# A nanobody's interface with a DUF3805 protein

The target is a DUF3805 domain-containing protein from an Acidobacteriota bacterium: MPVLTDPMGWFTVEVPDGWNRHTEDCVTTLRSPRGIGLLYLSAARHSRGRQDSFGGADFLSRFLRSLGLEVEESEIALTPGLGCRIYTYARRTESAHWTFWSVTDDETALLMSYACSLAELGRESEEVEGIVRSARLYHSAPLH

The starting binder is a 112-residue nanobody: EVQLVESGGGLVQAGGSLRLSCVASGITIDNDVLAWYRQPPGNERDWVATIFVRSTYYADSVKGRFTVSRDNAKNTLYLQMNSLEPEDTATYYCWDLYDDIWGQGTLVTVSS

Backbone model:
């Protein structure tokens, strides 16, 4: 599986062959050749000198609330990743199914979202979950 | 030091327009999640609008009247407020997700 490396060096993910990749403004979008859904990836890190935790369900819940969603922390699932923790929230709207992740090791968080039409739900979920579970976080200094 | 500083508030007649600015220092805003909140007098702070890269999100009460945008070169977040109503009277705050930092706020008063 090809490895996608964040331009800032904060994360890597393994992306299936043939998936399209586009990076703009430090945000990466991934889409399969089938054109089913869209996966966004963006790394977060605290400003230089801050050591606040991205841990717990709190970071993902703050992001979701900033999108206008009412989210209880009990609705956020936690699973282990590769030296990190993966927080997950899924939501159905009128026209789409959304899944959101925060992958974190307390210093860096990789924020991801995936959306597809309700008619296509589940068609590439194994591939998308595989990308998410492949995430590795690194402690390189951010560029200032 | 990480800082968010709002400006552009003031007194405006109903139906009028204002543009708020939020200048960030000590952080870059390129890939951050940035939002405007407002606190009406005597009430809780309410979400108004969010920008993440090219995507924008709005509370139902402001859709079609408010526009959030940013200028990465100036490290500045904007809120264009049109067709203002007295119910828009509030202190407006900018906020960033990654550092969870709030600005000091700028007061907007909309008179009838």

The target site combines a helical face (F59, R62, F63, S66, L67), neighbouring strands (V27, L41 to A44, L111), an acidic edge (E24, D25) and a loop carrying R45 to S47. From here on, target residues are labelled as such, and all others belong to the nanobody, numbered sequentially rather than by an antibody scheme. Every structure and outcome is computed, with no experimental confirmation.

## CDR2 and CDR1

Round 1 makes the mutations V53I, R54Y and Y57E in CDR2. V53 rests against target V27, R54 forms a salt bridge with target E24, and Y57 lies on target L67. If all three are applied, predicted binding falls sharply. No reliable pose emerges, but losing a charge pair and placing a carboxylate beside a leucine are plausible costs.

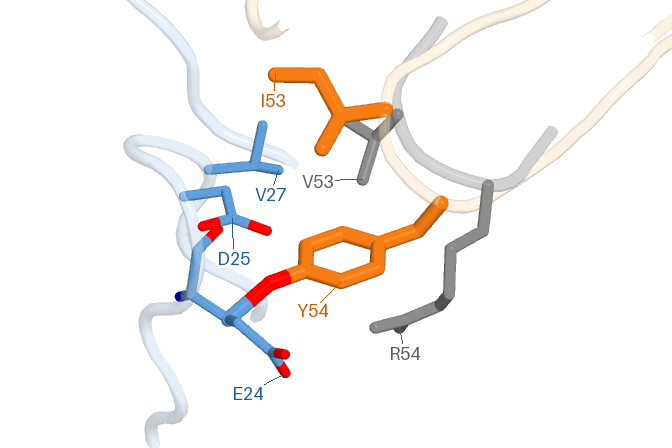
V53I and R54Y near target E24, D25 and V27, with old side chains gray, new ones orange and target residues blue. These views use one predicted model apiece and draw its polar contacts as dashes; the description keeps to bonds found in a majority of the models.

Round 2 tries I27Y, N31S and Y57R. I27 grazes target S47, N31 touches target C26 and hydrogen-bonds to the backbone of target A43, and Y57 covers target L67. The prediction flags a large affinity loss. The variant cannot be placed with confidence; serine may be too short to keep N31's bond, though no single mutation can be blamed.

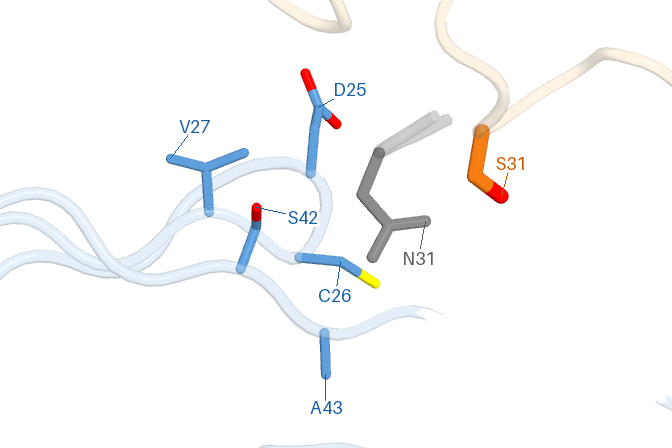
N31S beside target C26, S42 and A43.

## Around the target's strands

Round 3 combines N31L, T50S and Y98R. N31 bonds to the backbone of target A43 and T50 to that of target S66, while Y98 sits against target A44 and F59 and bonds through its backbone to target H46. In the model, the set seems to hurt binding badly. The pose is unresolved, perhaps because leucine's side chain cannot hydrogen-bond and arginine brings charge to a nonpolar patch.

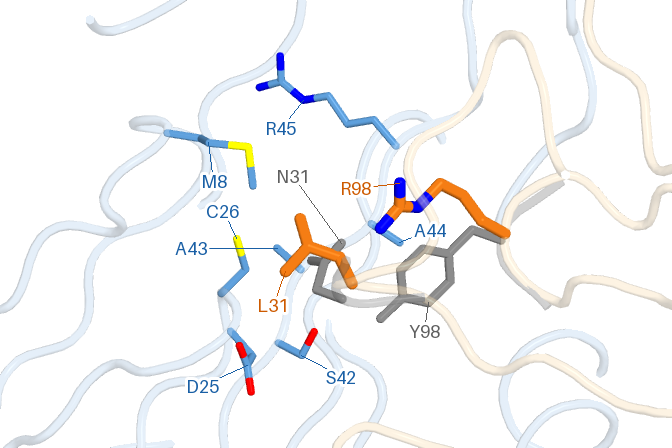
Y98R and N31L with target C26, A43, A44 and R45.

Round 4 introduces N31Y, V53P and Y98N, whose original residues touch target C26, target V27, and target A44 and F59, respectively. With these applied, binding is expected to drop steeply. There is no dependable pose to inspect. Crowding at 31, a constrained backbone at 53 and the missing ring at 98 could each contribute.

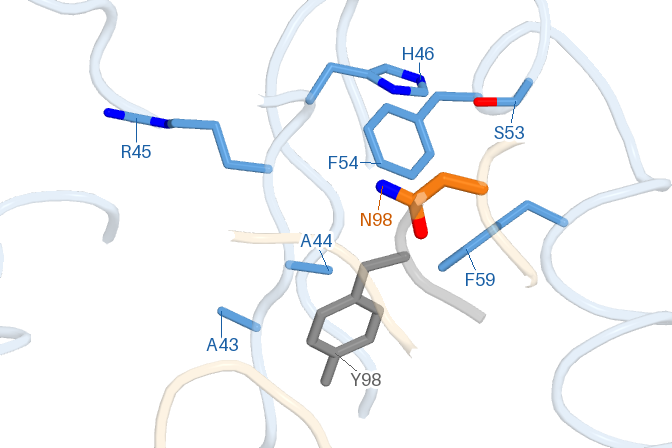
Y98N among target A44, H46 and F59.

Round 5 changes CDR3 with Y98D, D99G and I101Y. Y98 lies against target A44 and F59, D99 hydrogen-bonds to target S47 and pairs with target R50, and I101 brushes that arginine. A large predicted loss is flagged, again without a trustworthy pose. Removing an aromatic contact and its polar neighbour together probably costs too much. The starting sequence remains the working design.

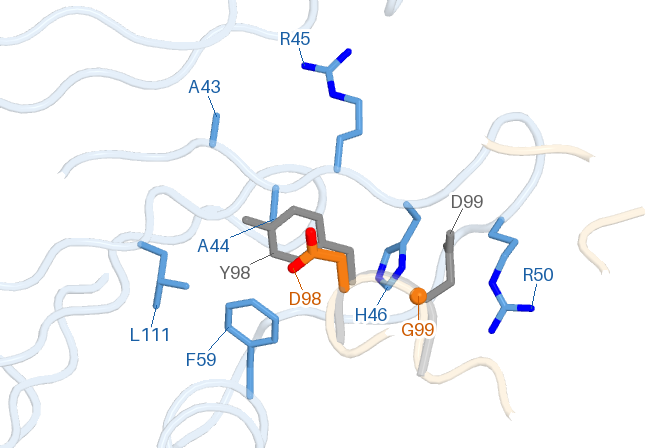
Y98D and D99G laid onto the earlier design's pose, near target A44, R50 and F59.

## Around target F63

Round 6 makes one mutation, F52Y, at a ring that contacts target S42 and F63. It seems to help predicted binding and enters the working design. Y52 stays against target F63 and gains a hydrogen bond to target S113, although Y98 loses its backbone bond and D30 approaches the like-charged target D25. The likely benefit is a hydroxyl that finds a polar partner while the ring stays packed.

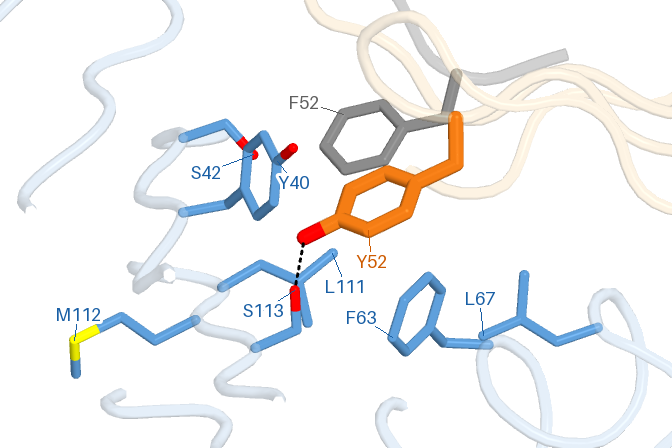
F52Y among target S42, F63 and S113.

Round 7 tries Y52L, R54I and L97D. Y52 engages target F63 and S113, R54 now only skims target E24 and T29, and L97 nestles among target F59, R62 and F63. If these are applied, modelled binding falls a long way, and they are set aside. No convincing pose results. Burying an aspartate against phenylalanines is a likely penalty, as is losing the tyrosine.

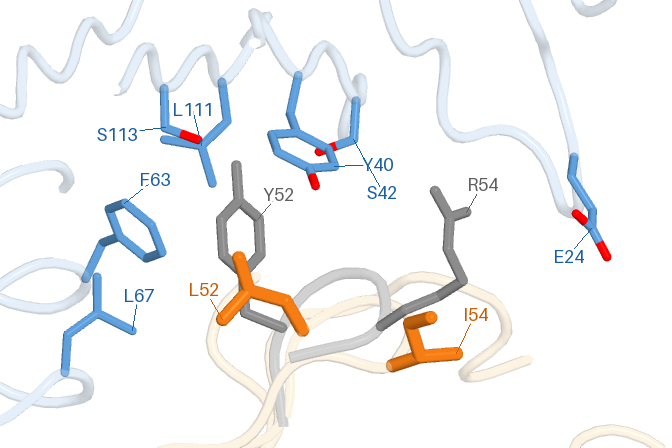
Y52L and R54I laid onto the earlier design's pose, near target E24, F63 and S113.

Round 8 tests L97M alone, replacing the leucine that meets target F59, R62 and F63. The computation flags a large affinity loss, so leucine stays. Methionine keeps those neighbours and adds a backbone hydrogen bond to target R62, while Y52 switches its bond from target S113 to target S42. These contacts do not explain the loss; leucine's branched, less flexible shape may simply fit better.

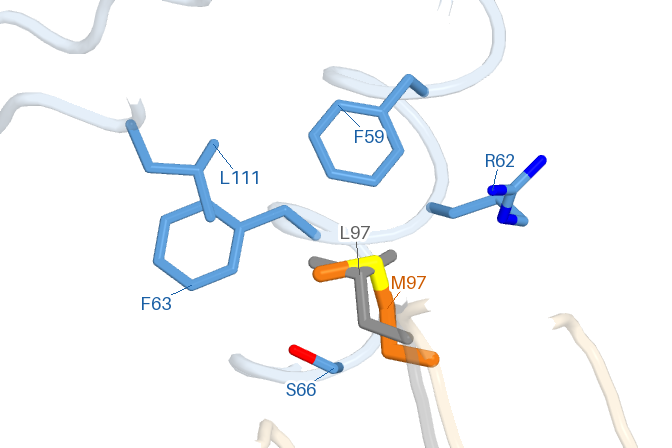
L97M against target F59, R62 and F63.

## The rim of the interface

Round 9 brings D30E, D32S and V53G. D30 sits near target D25, D32 has no steady partner, and V53 touches target V27 and Y40. The trio seems to hurt predicted binding and is dropped. E30 presses against target D25 and C26, G53 scarcely reaches target V27, and N31 loses its bond to target A43. Pushing two negative charges together may be part of the cost.

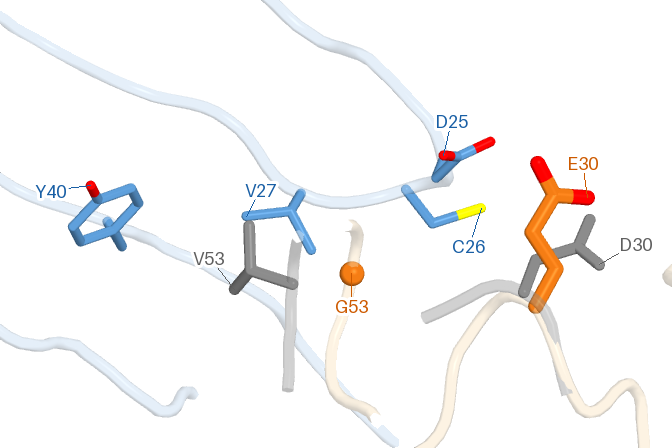
D30E and V53G with target D25, C26, V27 and Y40.

Round 10 makes I101S, where isoleucine only brushes target R50. With it applied, predicted binding stays about flat, and the working design keeps I101. Serine makes no lasting contact, suggesting a peripheral position. D99 also loses its bonds to target S47, at no evident cost here.

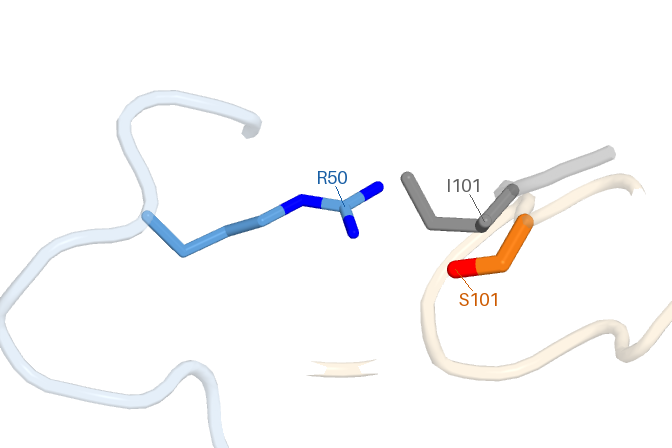
I101S near target R50.

Round 11 combines I27K, V53G and R54G. I27 grazes target S47, V53 rests on target V27 and Y40, and R54 skims target E24 and T29. The prediction flags an affinity gain, and all three carry forward. The new residues touch the target only lightly, but Y52 now lies against target V27 and S42, bonding to that serine instead of target S113. The glycines may let CDR2 settle, although this round cannot separate their effect from the lysine's.

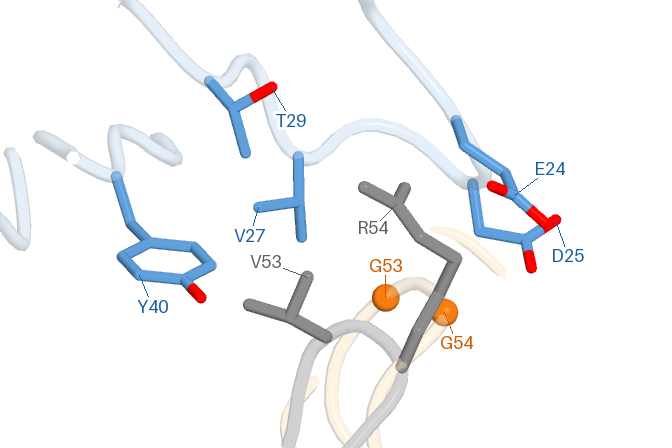
V53G and R54G beside target E24, D25 and V27.

Round 12 alters CDR1 with I29V, N31D and D32S. Of the old residues, only N31 has a steady contact, with target C26. The set seems to help modelled binding and joins the working design. D31 keeps that contact and adds a salt bridge to target R45, while V29 and S32 have no steady partners. Elsewhere, R70 meets target D25 and D99 lets go of target R50. The new charge pair is a plausible cause, but it is not tested alone.

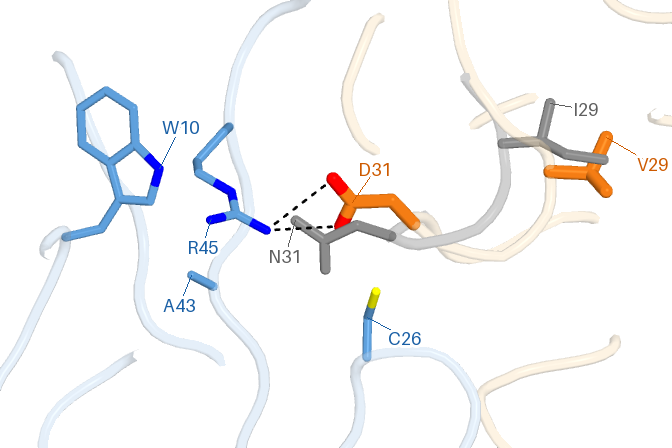
N31D and I29V with target C26, A43 and R45.

## The target's S47 loop and acidic edge

Round 13 makes D99N, at an aspartate that hydrogen-bonds to the side chain and backbone of target S47. If it is applied, predicted binding drops sharply, so D99 stays. Asparagine trades those bonds for a backbone bond to target R50, and Y52 and W95 lose some packing. Since round 10 tolerates losing the same bonds, the negative charge near this basic loop may be what matters.

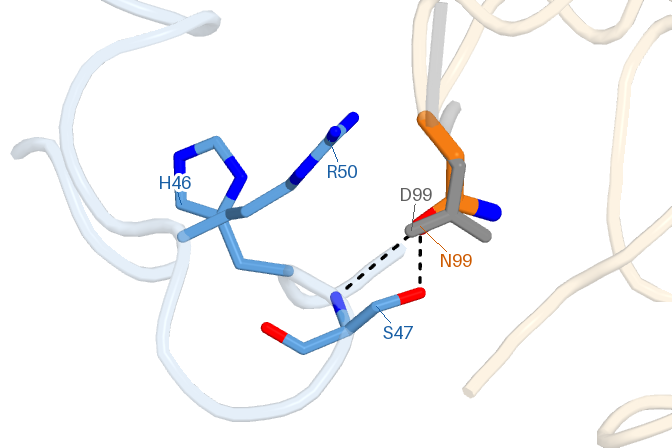
D99N beside target H46, S47 and R50.

Round 14 tries G54N, where glycine just reaches target E24. The prediction flags little change in affinity, and G54 is retained. Asparagine only skirts target E24 and D25, suggesting that this position has room for a side chain but gains little from this one.

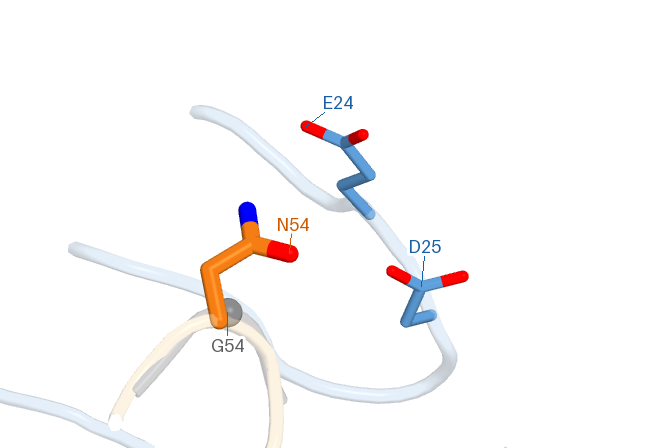
G54N near target E24 and D25.

Round 15 makes K27I, restoring the starting residue where lysine grazes target S47. This seems to hurt predicted binding greatly, so lysine stays. Isoleucine has no steady contact, N72 loses a hydrogen bond to target D25, and D99 no longer rests against target S47. K27 therefore matters in this background, though its own contacts do not show why. An effect on loop shape or longer-range electrostatics is possible.

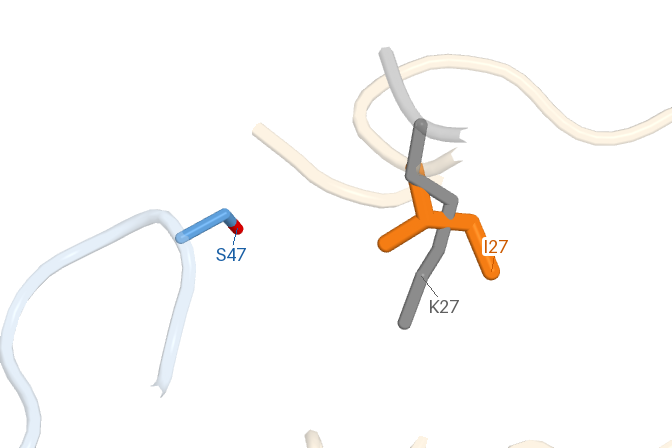
K27I near target S47.

## The whole interface

The best design comes from round 12 and carries I27K, I29V, N31D, D32S, F52Y, V53G and R54G. Its interface is confidently modelled, and it is predicted to bind far better than the start.

Its sequence is: EVQLVESGGGLVQAGGSLRLSCVASGKTVDDSVLAWYRQPPGNERDWVATIYGGSTYYADSVKGRFTVSRDNAKNTLYLQMNSLEPEDTATYYCWDLYDDIWGQGTLVTVSS

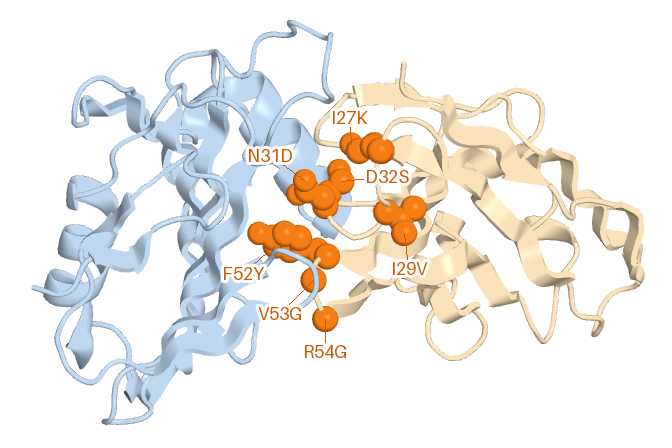
The final complex, with the target pale blue, the nanobody pale orange and side chains that differ from the start as orange spheres.

The predictions favor a closely fitted nonpolar core on target F59 and F63. That means leucine at 97, tyrosine at 52 with its hydroxyl reaching a target serine, and probably an aromatic ring at 98, which is only ever replaced alongside other residues. V33, W47, T50, Y57 and W95 also line the target helix, though none is tested alone.

Around that core, the predictions favor acidic side chains facing basic parts of the target: D31 at target R45, D99 at the target's S47 loop and the untested D100 at target R62. They also prefer lysine to isoleucine at 27 and accept glycines at 53 and 54. They argue most directly against methionine at 97 and asparagine at 99, however conservative these look, and more tentatively against charges at 57, 97 or 98, or a longer acid beside target D25.